Designing a minibinder against a bacterial FR47-like protein

The surface covered by the binder had two parts. One was the face of a target helix, with exposed phenylalanines at one end and charged residues toward the other. Beside it lay a patch built largely from loops, carrying a tryptophan, tyrosines and acidic side chains. The binder, 68 residues long, met this surface with two helices. Every structure and outcome described here came from computation, and none was measured.

Target sequence: MIKTLTLDEIEKYKGEMAKIYKEVFKSDDFSANFLITRIDDSLKNNIKIVGAFENEKLIGFVYGFDFLKENWWAMQVDSQLPKGIDWYKNTFELNELAVLENYQGKGYGKKLMKCLIENLGNDKILLSTKKFNNDKIINFYHKLGFEDLVNPFEYPNGDYETSIILCFKK

Starting binder sequence: MSKKSRELLEFVIEMPIVYDESEDKLRNDDDLSGSEIADLKMLMDYIVYFIPITTERLIEQLKKDAKQ

Here is the predicted structure of the unmutated complex.
Amino acid sequence: MIKTLTLDEIEKYKGEMAKIYKEVFKSDDFSANFLITRIDDSLKNNIKIVGAFENEKLIGFVYGFDFLKENWWAMQVDSQLPKGIDWYKNTFELNELAVLENYQGKGYGKKLMKCLIENLGNDKILLSTKKFNNDKIINFYHKLGFEDLVNPFEYPNGDYETSIILCFKK
Amino acid sequence: MSKKSRELLEFVIEMPIVYDESEDKLRNDDDLSGSEIADLKMLMDYIVYFIPITTERLIEQLKKDAKQ
């Protein structure tokens, strides 16, 4: 089952989201707990979370929130966004997409993204992903209709990995 | 203190510790890959951004606890 979480369901499942994040990205307890903090901070920014469930167990999720000038990622990408568009009007930033390893390759990522896209009021979605050694993820977003907006994208501090900014326009 | 306040407090305390550990690792560990360096630097910048935010949330939760 794929569904958009209510605010009560976000509170109920954010701990499981952190556990999924830790397993999928091979991270540590600090980084997993940091996800909970990011979710809680995003409640003021019109957060949307879509969950994937098997037998009432959360097995995957996608989430993001309104792309606003004061957001950390917005501050990183602002200077390199193409001119002539008000990117802070009706734009959603996608923050995380994760599906438990045992459930990967079964179309859950695609279903999560399609549910998100169909249920967003925003007319644009922005995300970034690694440029190199990442063709499967880049192709996944391309097949969903995302296009390269900035390629390559270098974070302003210069020491982060070379990335691509992708954009979906509804 | 409520469970929520305790969890927020522990995280607020942990963030500067992880920041300092990351900075020390960047300075002293000659074996880090380019990807590991990038991850540490991004984590440190993220911590700086979130310390005041998480601290404000802790203060708000403590005020709620005091009213009960």

The binder's first helix lay mainly against target F30, while its second ran from the loop around target Y160, past W72 and F34, to D40 and D41. In each round, a script edited the best design so far, and the variant was compared with that design.

Round 1. Once F50Y+I53L was in the sequence, predicted affinity was higher, and both edits were carried forward. In the second helix, Y50 packed against target F34, R38 and D41, just as phenylalanine had, and L53 only grazed D41, like isoleucine before it. Binder M42 lost contact with target Y155. Tyrosine kept the ring and added a hydroxyl, which plausibly suited a partly charged site, but this round could not separate the two edits.

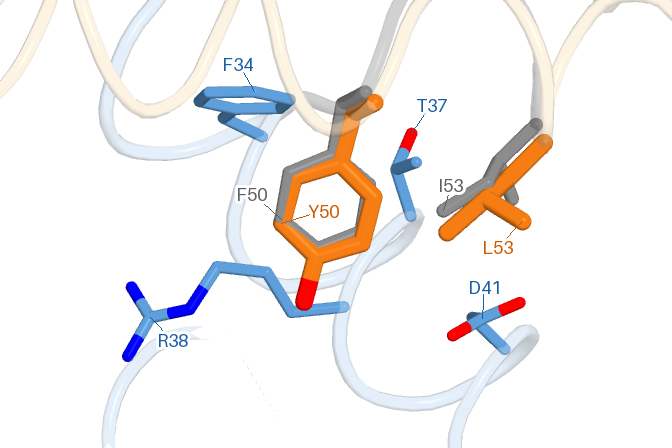
F50Y+I53L near target F34, T37, R38 and D41, with old side chains in gray, new ones in orange and target residues in blue. Dashes in these pictures mark polar contacts in a single prediction; the description keeps to bonds found in a majority of the models.

Round 2. Of the two, the best design so far and the D39E variant, neither was clearly the better predicted binder, so D39 stayed. At this stage, neither aspartate nor glutamate at this second-helix position made a lasting contact with the target. The edit added a methylene and preserved the charge.

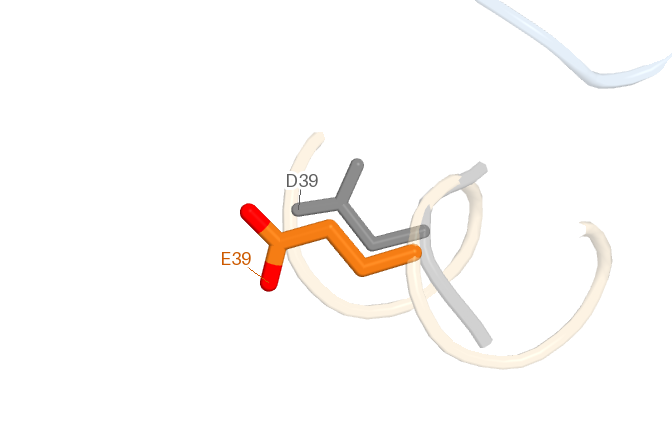
D39E, with no target residue near enough to be drawn.

Round 3. R57T was evaluated for its effect on binding, and the computed call was favorable, so it was kept. Late in the second helix, arginine had formed a salt bridge with target D40, whereas threonine hydrogen-bonded to D41. Binder T54 also gained a hydrogen bond to D41, L53 packed against that residue, and K4 formed a salt bridge with target E11. The shorter side chain may have let this end of the helix settle closer, more than repaying the lost ion pair.

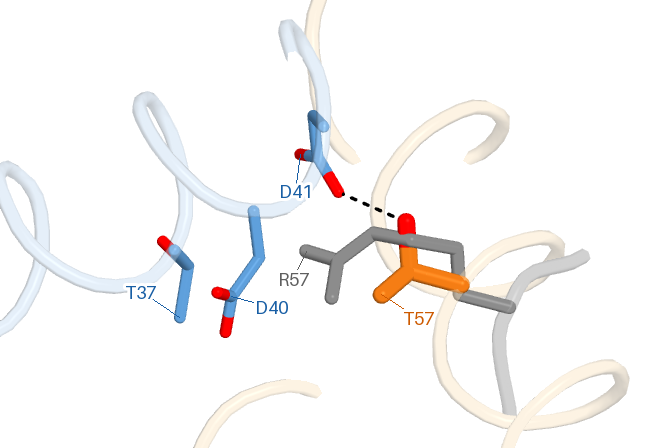
R57T beside target T37, D40 and D41.

Round 4. With Y50M in the sequence, predicted affinity was far lower, and tyrosine was retained. Methionine still reached target F34, R38 and D41 and added T37, although binder L53 came away from D41. Elsewhere, binder M42 and D45 gained packing on target Y155 and Y160, respectively. A longer contact list evidently did not mean a better design. The flat, rigid ring shared by phenylalanine and tyrosine probably filled this site better than a flexible chain could.

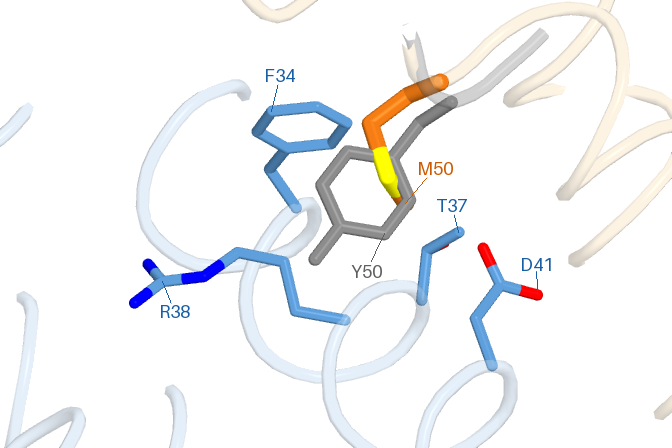
Y50M among target F34, T37, R38 and D41.

Round 5. Between the best design so far and the F11L variant, the better predicted binder was the existing design, by a wide margin. From the first helix, F11 had packed against target F30, N33, F34 and T37. Leucine kept the others but lost F34. Binder L43 also lost target F30, and T54 lost its hydrogen bond to D41. Leucine was presumably too small to span the target's phenylalanines, so being hydrophobic was not enough here.

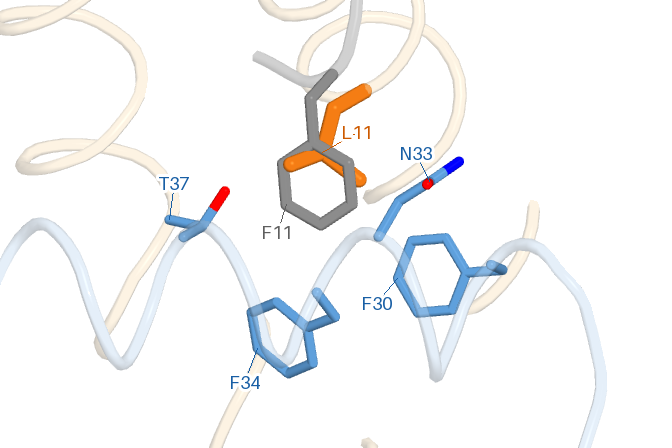
F11L against target F30, N33, F34 and T37.

Round 6. M42I was assessed for its effect on binding, and the computed call was neutral, leaving methionine in place. From the second helix, M42 had packed against target W72 and Y160, while the shorter, branched isoleucine reached only Y160. The contact with W72 therefore seemed dispensable, at least when a nonpolar side chain still covered Y160.

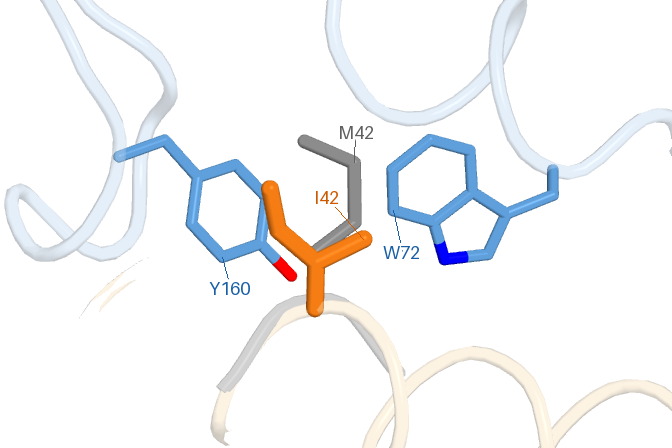
M42I near target W72 and Y160.

Round 7. Once E56I was introduced, predicted affinity fell sharply, and the edit was dropped. Neither side chain at this second-helix position held a steady contact with the target, so direct contacts did not explain the result. The changes appeared elsewhere: the K4 salt bridge to target E11, the packing of M15 on target F34 and the T54 hydrogen bond to target D41 all disappeared, while binder D45 gained a hydrogen bond to N157. Replacing a charged residue with a branched, greasy one may have altered how the binder sat.

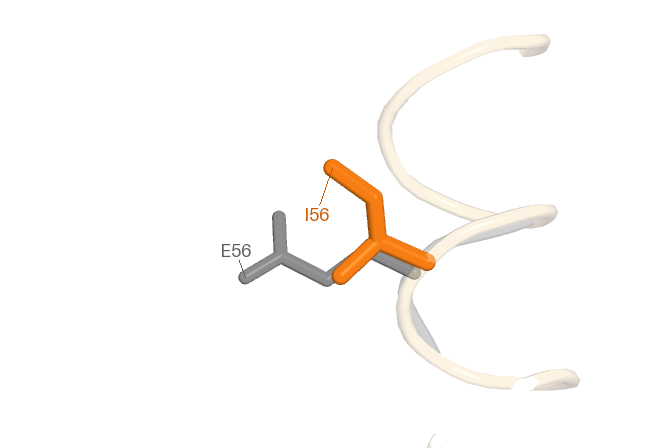
E56I, with the old binder laid onto the new pose and no target residue close enough to be drawn.

Round 8. Of the best design so far and the K41R+T54V variant, the former was by far the better predicted binder and was retained. Arginine at binder position 41 preserved lysine's salt bridge with target D159 and its packing on Y160. Farther along the second helix, T54 had packed on target T37 and hydrogen-bonded to D41. Valine, similar in shape but lacking the hydroxyl, lost that bonding and only brushed T37. Binder K4, M15 and L53 lost contacts too. The missing hydroxyl was the likelier cause, although neither edit was tested alone.

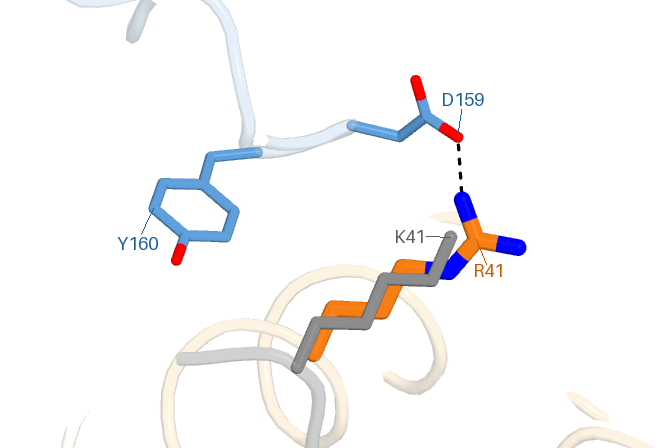
K41R beside target D159 and Y160.

Round 9. Y46H was evaluated for its effect on binding, and the prediction was unfavorable, so Y46 stayed. In the middle of the second helix, tyrosine had packed against target F34, R38 and W72, bridging the two parts of the surface. Histidine kept F34 and W72 but lost R38. Binder Y49 also lost target M75, and L53 lost D41, while D45 gained a hydrogen bond to N157. The smaller, more polar ring probably filled the space less completely.

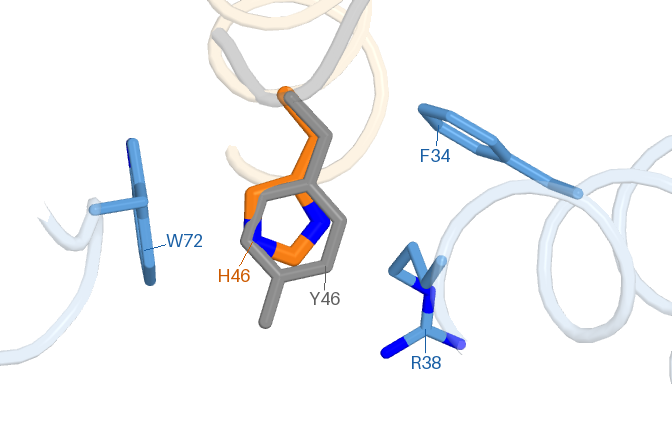
Y46H among target F34, R38 and W72.

Round 10. Once I47W was in the sequence, predicted affinity rose, and the variant became the best design so far. From the second helix, isoleucine had touched only target F30, whereas tryptophan covered both F30 and F34. The neighbors adjusted: binder F11, M15 and L43 lost target N33, F34 and F30, respectively. Binder K4 packed on target D40, and E7 gained a backbone hydrogen bond with N33, though it also came near the like charge of D40. The broad indole ring likely buried the exposed phenylalanines more effectively.

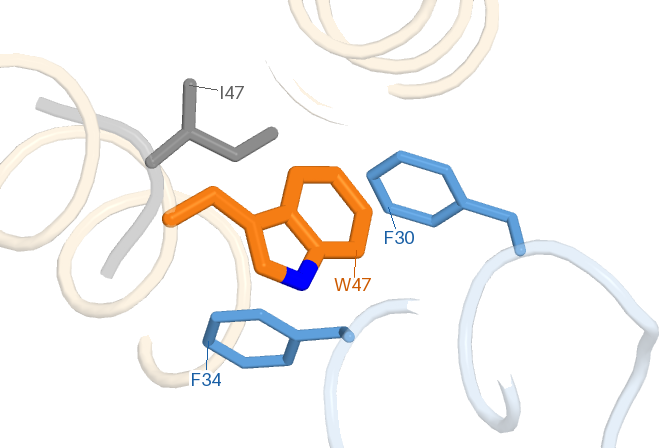
I47W against target F30 and F34.

Round 11. Of the two, the best design so far and the E14D variant, the better predicted binder was the variant, which was carried forward. Both acidic side chains packed against target F30 from the first helix, and no other contact changed. The shorter aspartate may have fitted the edge of this patch more comfortably, but the contacts offered no explanation.

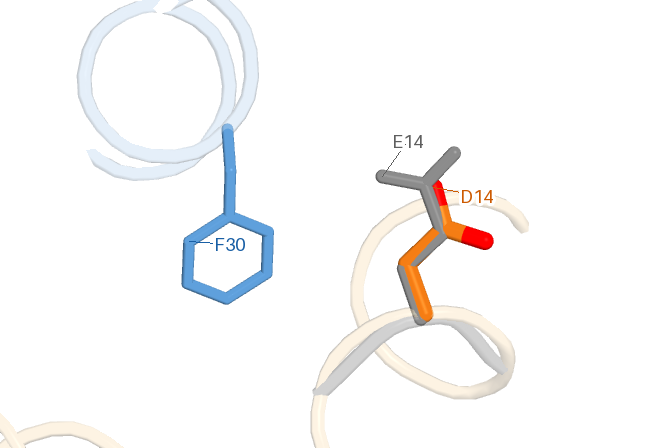
E14D next to target F30.

Round 12. S35Q+M42Q was tested for its effect on binding, and the computed call was strongly unfavorable, so both edits were discarded. Early in the second helix, S35 had hydrogen-bonded to target K130 and E161, and M42 now packed against W72, Y155 and Y160. The variant could not be placed reliably on the target, leaving no new contacts to interpret. Glutamine might have been too long at position 35, too polar at position 42, or both.

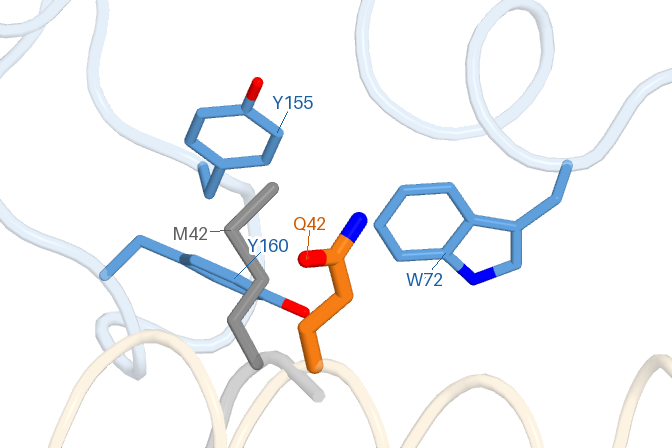
M42Q near target W72, Y155 and Y160.

Round 13. With M42V+L53R in the sequence, predicted affinity was much lower, and the best design so far stood. Again, no trustworthy bound arrangement emerged. Valine offered less reach toward target W72, Y155 and Y160 than methionine, while arginine put a long, charged chain where leucine had just skimmed target D41. Isoleucine had been tolerated at position 42, so shortening alone was not an obvious explanation, and the loss could not be assigned to either edit.

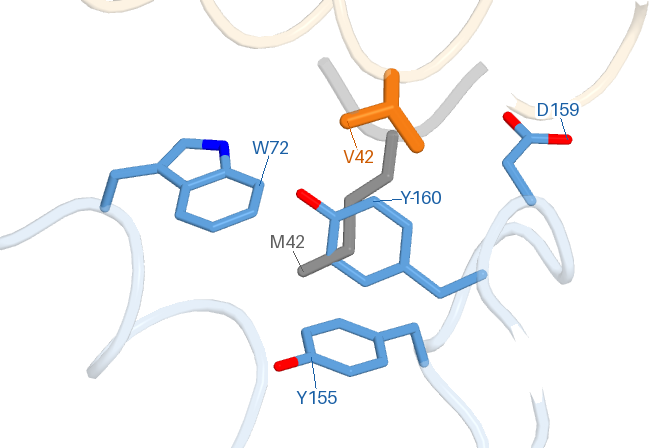
M42V near target W72, Y155, D159 and Y160.

Round 14. Between the best design so far and the D45M variant, the existing design was much the better predicted binder and was kept. From the second helix, D45 had hydrogen-bonded to target N157 and Y160 and packed against Y160. Methionine made only glancing contact with W72 and N157. Binder E7 also lost its contacts with target N33 and I36, although F11 and T54 gained packing on T37. Despite the nearby rings, this site appeared to need a compact hydrogen-bond acceptor.

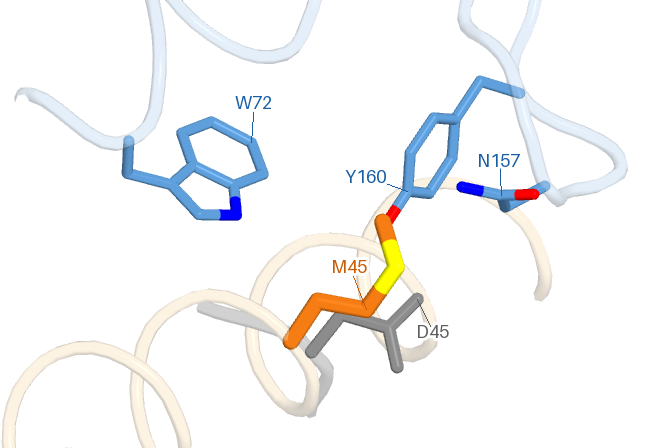
D45M beside target W72, N157 and Y160.

Round 15. D39G was evaluated for its effect on binding, and the computed call was unfavorable, so aspartate remained. By now, binder D39 formed a salt bridge with target K130, while lying near the like charge of E161. Glycine made no lasting contact. Losing the ion pair and weakening the helix could both have contributed, whereas the glutamate tolerated in round 2 had preserved both the charge and a helix-compatible side chain.

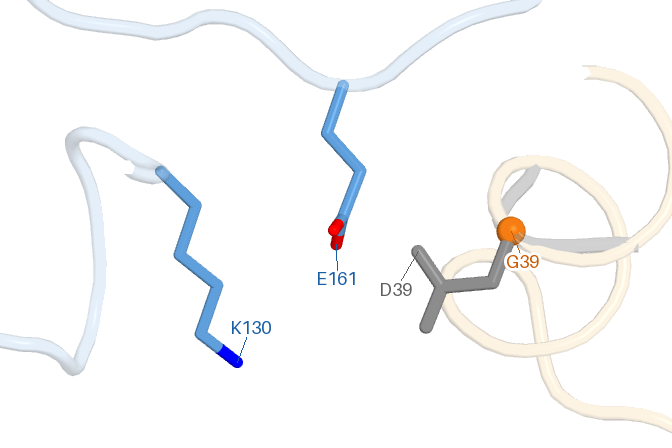
D39G near target K130 and E161.

Round 16. Once L53I was in the sequence, predicted affinity was essentially unchanged, and leucine stayed. Isoleucine packed against target D41, which leucine had only grazed, without a clear benefit. Because this edit restored the starting residue, it suggested that F50Y had supplied the gain in round 1, although the surrounding sequence had since changed.

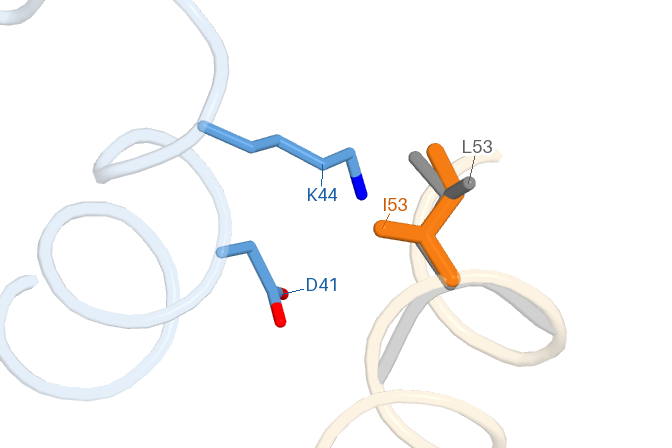
L53I beside target D41 and K44.

The best design overall was the one from round 11, carrying E14D+I47W+F50Y+I53L+R57T. It was predicted to bind far better than the starting design, and its interface was modelled with confidence.

Final binder sequence: MSKKSRELLEFVIDMPIVYDESEDKLRNDDDLSGSEIADLKMLMDYWVYYIPLTTETLIEQLKKDAKQ

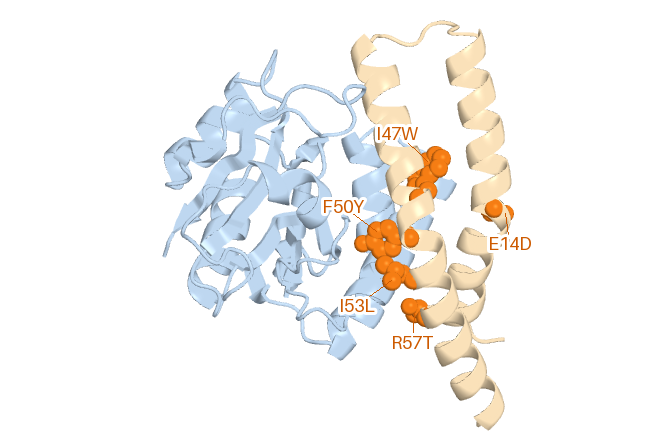
The whole final complex, with the target in pale blue, the binder in pale orange and side chains that differed from the start as orange spheres.

The predictions favored large aromatic side chains over the target's helix: binder F11 and W47 on target F30 and F34, Y46 between F34, R38 and W72, and Y50 against F34, R38 and D41. Around this core, they favored short polar residues, with D14 beside target F30, T57 and probably T54 bonding to target D41, and D45 bonding to N157 and Y160. An acidic residue at binder position 39 suited target K130. Position 42 accepted methionine or isoleucine against Y160, and position 53 accepted leucine or isoleucine. Binder S35, K41 and Y49 also made polar contacts, but their individual worth was not established.

The changes to avoid, by these predictions, were smaller or nonaromatic replacements in the aromatic core, methionine in place of D45, glycine at position 39, and isoleucine in place of E56, even though that residue made no steady contact with the target.